# A nanobody interface on a TIGR03792 family protein

The binder covers a surface built from helices, strands and loops on a TIGR03792 family protein from Actinomycetota. Aromatic and aliphatic side chains lie among charged ones there, and the starting nanobody (VHH) reaches them with all three CDRs. Every structure and outcome here is a computational prediction, not a laboratory measurement.

Target sequence: MVIEFLTFEVDPAERDEWLAEEERHWSRYLESRPGFAGKEMWVDDDDPGRVHAIIRWESQQAWDDVPRADVAAVDEAMGEWCREAAMRAFRVIRDC

Starting binder: QVQLQESGGGLVQPGGSLRLSCAASGFSSRANIMSWVRQAPGEGREWVSRIDLYDGETYYADSVKGRFTIARDNVKNTLYLLMDSLKSDDTAVYYCARGFGRGDDDDDYIYWGQGTQVTVSS

Here is the predicted structure of the unmutated complex.
Amino acid sequence: MVIEFLTFEVDPAERDEWLAEEERHWSRYLESRPGFAGKEMWVDDDDPGRVHAIIRWESQQAWDDVPRADVAAVDEAMGEWCREAAMRAFRVIRDC
Amino acid sequence: QVQLQESGGGLVQPGGSLRLSCAASGFSSRANIMSWVRQAPGEGREWVSRIDLYDGETYYADSVKGRFTIARDNVKNTLYLLMDSLKSDDTAVYYCARGFGRGDDDDDYIYWGQGTQVTVSS
Repeated sequence: MVIEFLTFEVDPAERDEWLAEEERHWSRYLESRPGFAGKEMWVDDDDPGRVHAIIRWESQQAWDDVPRADVAAVDEAMGEWCREAAMRAFRVIRDC
Repeated sequence: QVQLQESGGGLVQPGGSLRLSCAASGFSSRANIMSWVRQAPGEGREWVSRIDLYDGETYYADSVKGRFTIARDNVKNTLYLLMDSLKSDDTAVYYCARGFGRGDDDDDYIYWGQGTQVTVSS
């Protein structure tokens, strides 16, 4: 299990609309990917403009196999709602 | 859309220095790496250096290690390649590229610039 951990900085006033567009485009796309194992969206109540996406992949290969043209296409579909993200990768070594 | 534009190429003597710039615009939610890739006349593309955009970790091809430095100015959204101790073998078109993954394969790069020519000649 590999975690793709994304951090977004969004305008708090636009956050809920951005979350709806993010789900409509990115979550809809990811849910059909081979090896996609789930996704959570996290907010910090003390920092309402910071949003994390926690994406689970069954393997590193499943994540590496995401077609790059599809990434570009989903970014384009987001249009003016597209936001830059910082990304970290983690490997799950214990799961309860 | 992400757009990349290189500049700073030119003619330089062996042992000289150049700084390449790559002005970036547009956003991507998932394209987490940027690289310099070069192509000499009649040859395939050769990866030169990569930076991971989140943690700033840098990686270099053995052929340039110790001579080249990759850096990013987040305020200007500009990627740099500082090239020192230039050799005739460094003559190439230098491309800025942005992509997703480990950067091991040209297929990892989604967005490419036009390239800037670097010529090292006496």

Numbering runs sequentially along each chain and follows no antibody scheme. All edits are to the binder, and each mutant is made from and compared with the incumbent, the best design so far.

## CDR1 and CDR3 along the target's charged residues

The first mutant is S29R+F100Y. In CDR1, S29 rests against target F8 and makes a backbone hydrogen bond to D75, while F100 in CDR3 lies against target W63 and R68. The pair is predicted to be deleterious. No reliable binding pose emerges, and although both edits add bulk, neither can be singled out.

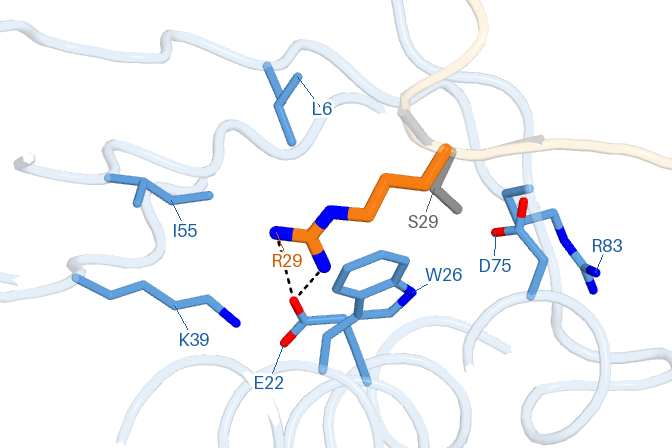
S29R near target E22, W26, D75 and R83; close-ups show the old side chain in gray, the new in orange and target residues in blue. Throughout, dashed lines are the polar contacts of just the one model drawn; the text counts only contacts that most of the models share.

R98K+Y111K alters both ends of CDR3, where R98 forms a salt bridge with target E84 and Y111 grazes target A72 and D75. The result is computed to be strongly unfavorable. The binder's placement becomes uncertain, so keeping a positive charge at 98 is evidently not enough in this combination.

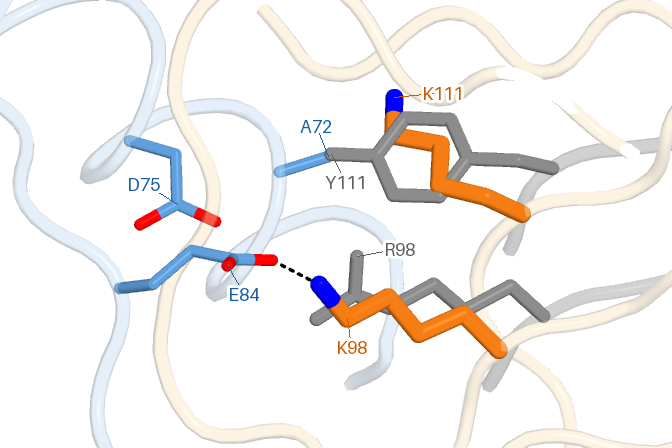
R98K+Y111K with target A72, D75 and E84.

R102H replaces a CDR3 arginine that has no consistent contact with the target. It is predicted to be neutral, and the incumbent stays. Histidine finds no lasting partner either, which suggests that this position contributes little to the interface.

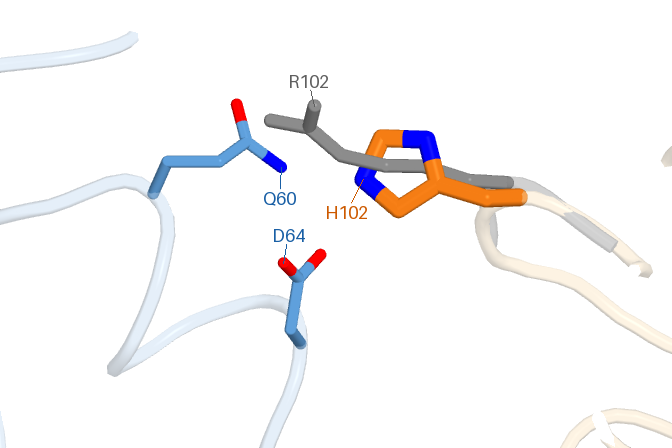
R102H with target Q60 and D64.

R98Q puts an uncharged amide in place of the arginine paired with target E84. This edit is computed to be favorable and is carried forward. Q98 has no persistent target contact. Elsewhere, binder D108 gains a backbone hydrogen bond to target R68, while F27 loses contact with target C82 and Y54 with target M87. The salt bridge appears dispensable, perhaps because CDR3 settles better without the arginine.

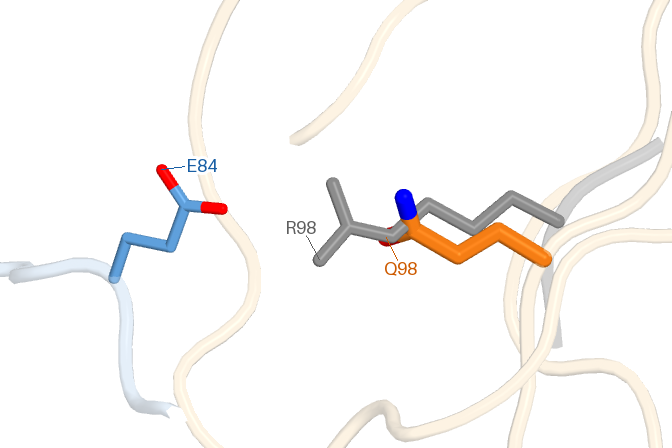
R98Q beside target E84.

## The patch around target R68, V71 and M87

I110W enlarges a CDR3 residue that sits against target R68, V71 and A72. The prediction is strongly deleterious, with no dependable pose. An indole is probably too large for the space that isoleucine occupies against this helix.

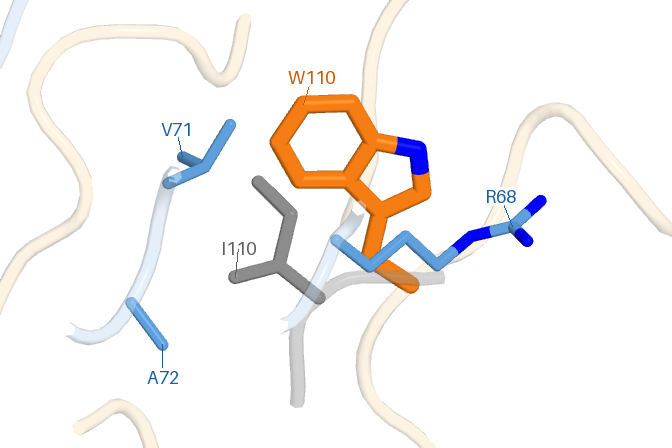
I110W with target R68, V71 and A72.

F100W changes a ring that, in the incumbent, touches target W63, V66, R68, V71 and M87. The computed outcome is essentially unchanged, and F100 stays. Tryptophan keeps those partners and the backbone hydrogen bond to R68, so the site seems to accept a larger aromatic without rewarding it.

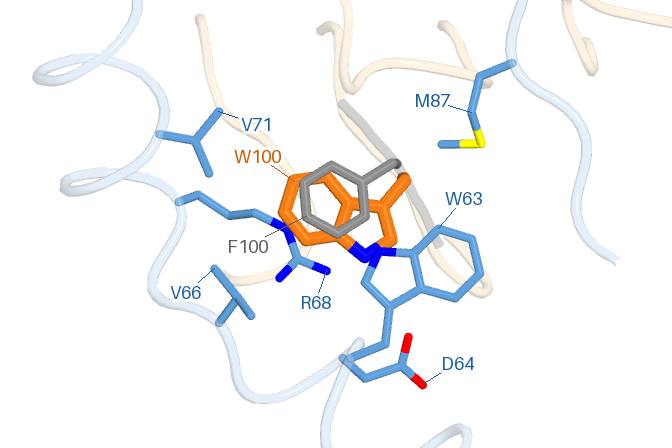
F100W among target W63, V66, R68, V71 and M87.

N32I makes a polar CDR1 residue beside target M87 hydrophobic. It is predicted to be highly deleterious. Isoleucine still touches M87, so the contacts do not explain the loss. Asparagine may support a loop shape that a β-branched side chain disturbs.

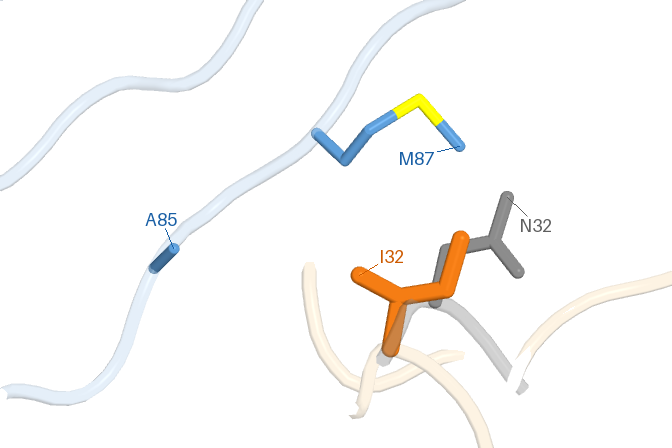
N32I with target A85 and M87.

F100I removes the ring lying among target W63, V66, R68, V71 and M87. The mutant is computed to be unfavorable. Isoleucine retains R68 and V71, along with the backbone hydrogen bond, but loses W63, V66 and M87. A short, branched side chain probably cannot span the patch as a flat ring does.

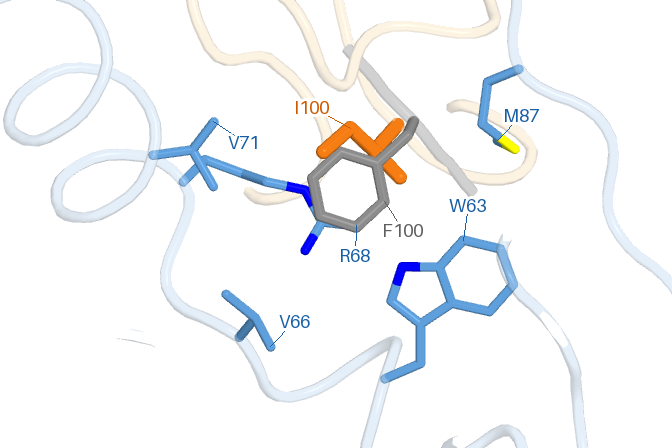
F100I with target W63, V66, R68, V71 and M87.

I110Y places a phenol where isoleucine meets target R68, V71 and A72. The computed effect is strongly unfavorable, and the binder has no well-defined placement. Together with I110W, this suggests that the helix face leaves little room for an aromatic ring here.

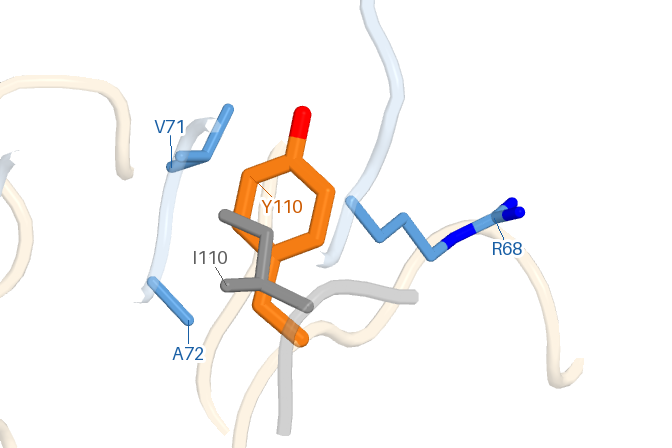
I110Y beside target R68, V71 and A72.

## Contacts from target F8 and W26 across to R68

In S29D+D108Y, the original serine touches target F8 and hydrogen-bonds to W26, while D108 in CDR3 forms a salt bridge with target R68. Together the edits are predicted to be strongly deleterious. D29 keeps those contacts but brings a negative charge close to target D75. Y108 meets target D64 and retains the backbone bond to R68, without the salt bridge. Repulsion, the lost ion pair or both could be responsible.

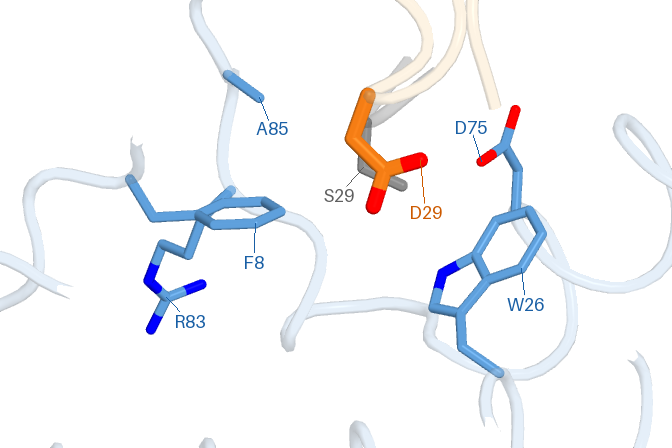
S29D with target F8, W26 and D75.

S29M+N32V makes two CDR1 positions hydrophobic, one next to target F8 and W26, the other next to M87. This mutant is computed to be highly unfavorable. M29 extends to target W18, M78, C82 and R83, and V32 adds target A85. However, F100 loses target W63, and D108 loses its backbone bond to target R68. The added CDR1 packing may come at the expense of CDR3, and valine may share isoleucine's difficulty at 32.

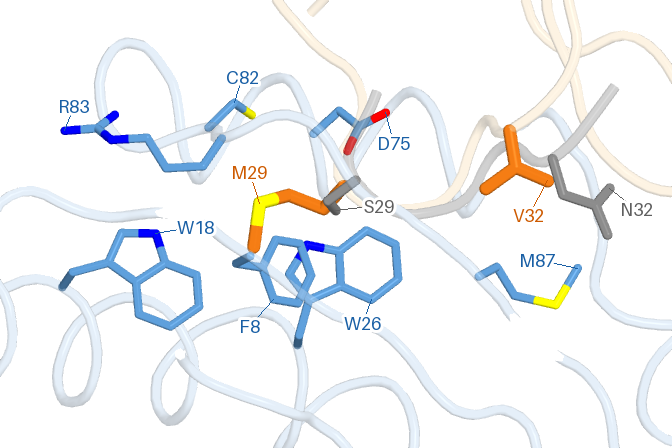
S29M+N32V among target F8, W18, W26, C82, R83 and M87.

F100G+Y111I removes two CDR3 rings. F100 covers the patch around target W63, and Y111 now rests on target A72 and hydrogen-bonds to D75. The pair is predicted to be severely deleterious, leaving no trustworthy pose. Lost packing, the missing hydroxyl and a more flexible loop are all plausible causes.

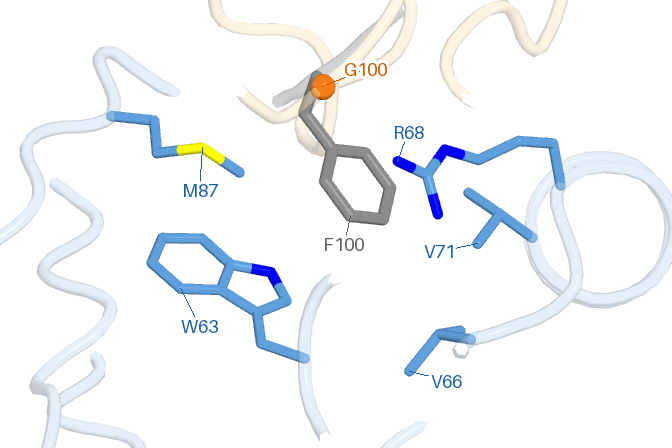
F100G laid onto the earlier design's pose, with target W63, V66, R68, V71 and M87.

R30Y replaces a CDR1 arginine that forms a salt bridge with target E4 and lies along W26 and V71. The edit is computed to be unfavorable. Tyrosine contacts target E4, L6, W26 and I55 and hydrogen-bonds to E22. S29 also gains a bond to the backbone of target R83, and Y54 regains target M87. These additions apparently fail to make up for the charge pairing.

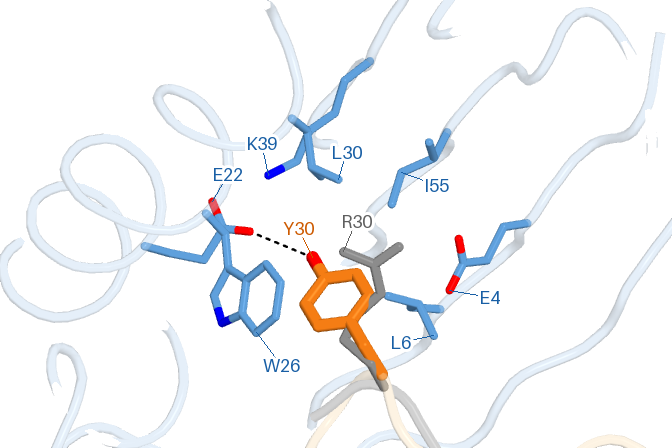
R30Y with target E4, L6, E22, W26 and I55.

## Around target D75 and the edge of CDR3

S28T+D107K adds a methyl group to the CDR1 serine that hydrogen-bonds to target D75, and reverses a CDR3 charge that only brushes target R68. The combination is predicted to be beneficial and becomes the incumbent. T28 keeps the D75 bond, K107 skims target D64 and R68, and F27 recovers target C82. Threonine may steady CDR1, or lysine may suit the acidic D64, but their contributions cannot be separated.

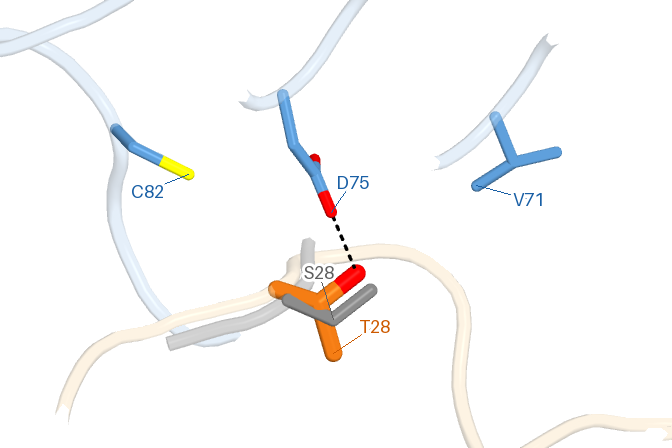
S28T with target V71, D75 and C82.

S29V+K107E changes the serine against target F8 and the lysine near target D64 and R68. The outcome is computed to be very unfavorable. V29 lies against target D75 instead of F8, and E107 only grazes R68. T28 trades its D75 bond for a backbone bond with target A85, while framework Q1 shifts from target E76 to D75. A displaced CDR1 could explain the loss, as could the charge reversal.

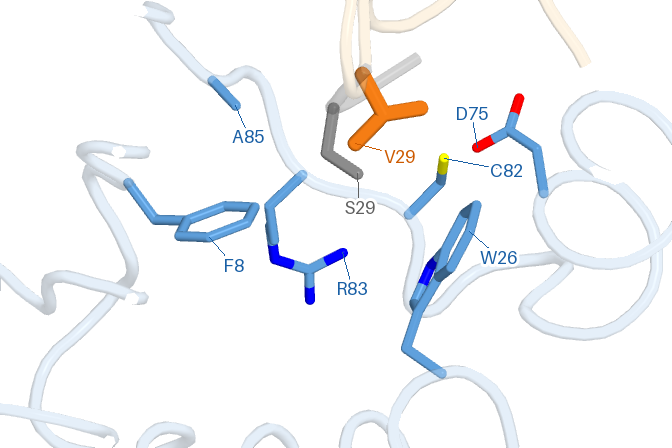
S29V with target F8, W26, D75 and A85.

Y109F removes the hydroxyl from a CDR3 tyrosine in marginal contact with target R68. The edit is predicted to be neutral and is not kept. Phenylalanine is equally peripheral, so the hydroxyl seems to matter little.

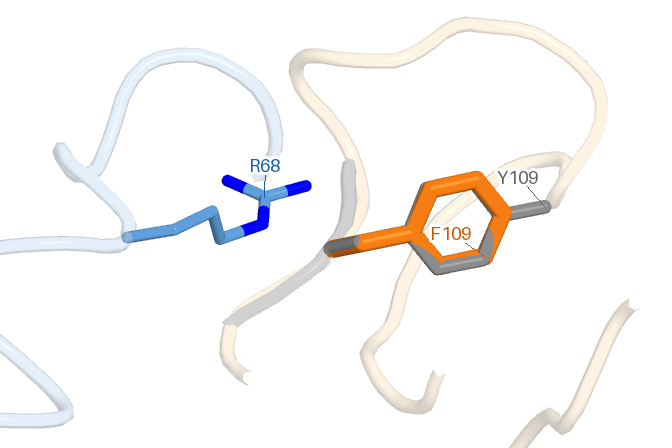
Y109F beside target R68.

## Target E4, W63 and the C82 to E84 loop

R30S+F100Y shortens the arginine paired with target E4 and adds a hydroxyl to the ring against target W63. It is computed to be strongly unfavorable, and no clear pose results. Serine cannot replace the salt bridge, a likely cost. F100Y appears only alongside other edits, so its own effect is unknown.

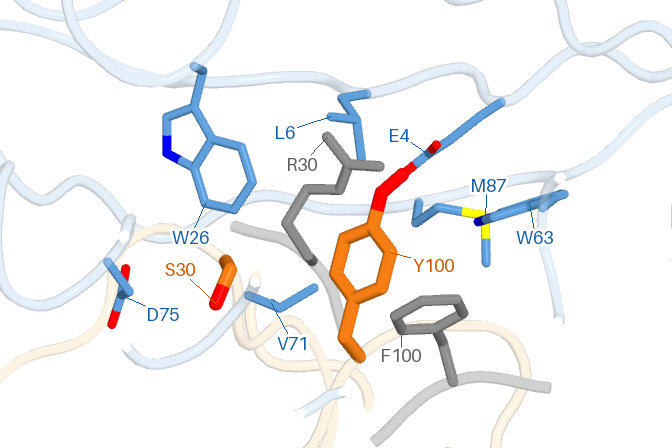
R30S+F100Y with target E4, W26, W63, V71 and M87.

F100M substitutes a flexible thioether for the ring contacting target W63, V66, R68, V71 and M87. The predicted effect is strongly deleterious. Methionine keeps these partners except V71, and binder Q1 loses target E76. Such modest changes do not account for so large a drop, though a preference for a rigid, flat side chain would fit.

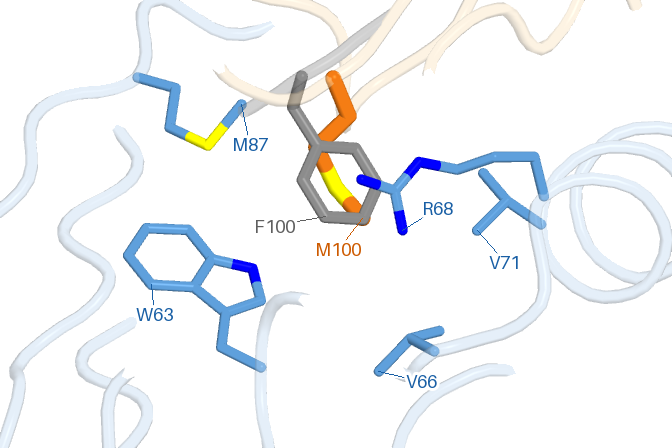
F100M among target W63, V66, R68, V71 and M87.

F27D puts a carboxylate where a CDR1 ring lies across target C82, R83 and E84. This is computed to be highly unfavorable, with no reliable placement of the binder. Aspartate probably gives up the broad packing surface and may also be repelled by E84.

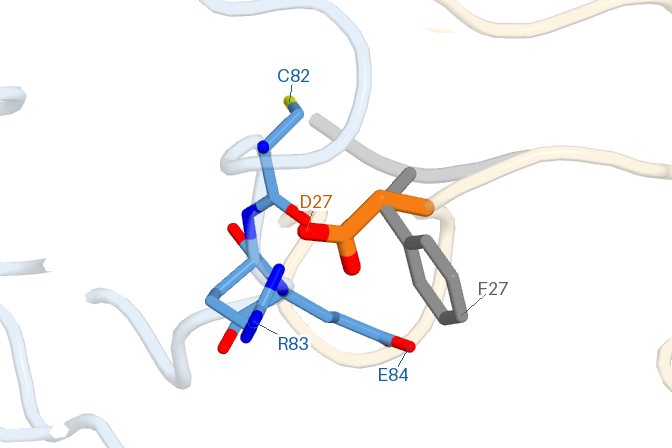
F27D laid onto the earlier design's pose, with target C82, R83 and E84.

## The whole interface

The best design is R98Q+S28T+D107K. It is computed to be far more favorable than the start, and its interface is predicted with confidence.

Final binder: QVQLQESGGGLVQPGGSLRLSCAASGFTSRANIMSWVRQAPGEGREWVSRIDLYDGETYYADSVKGRFTIARDNVKNTLYLLMDSLKSDDTAVYYCAQGFGRGDDDKDYIYWGQGTQVTVSS

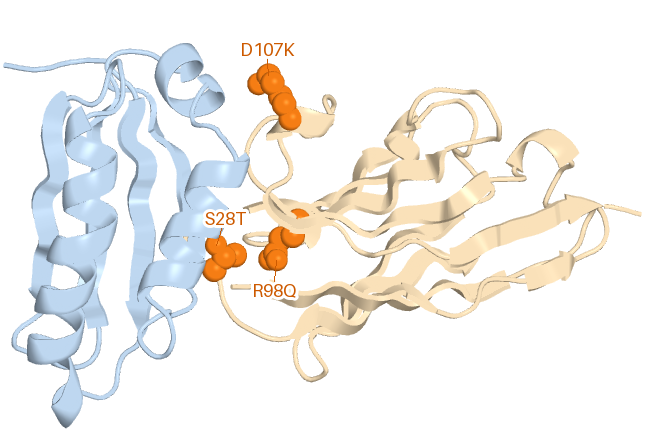
The final complex, with the target pale blue, the binder pale orange and the side chains changed by S28T, R98Q and D107K as orange spheres.

In CDR3, the predictions favor phenylalanine or tryptophan at 100 for the patch formed by target W63, V66, R68, V71 and M87, and a compact isoleucine at 110 against the helix. The best design also keeps D108 paired with target R68 and Y111 bonded to target D75, although neither is edited alone. Glutamine is preferred to arginine at 98, while the edits tried at 102 and 109 make little difference.

In CDR1, the predictions favor a phenyl ring at 27 against the target loop, arginine at 30 for target E4, and asparagine at 32. Threonine at 28 keeps a hydroxyl for target D75 and is favored in company with K107. A small serine remains the safest choice at 29, with the caveat that every replacement comes with a second edit.

The predictions argue against aromatics at 110, nonaromatic side chains at 100, an acid at 27, branched hydrophobic residues at 32 and removal of the positive charge at 30, even when a replacement touches more of the target.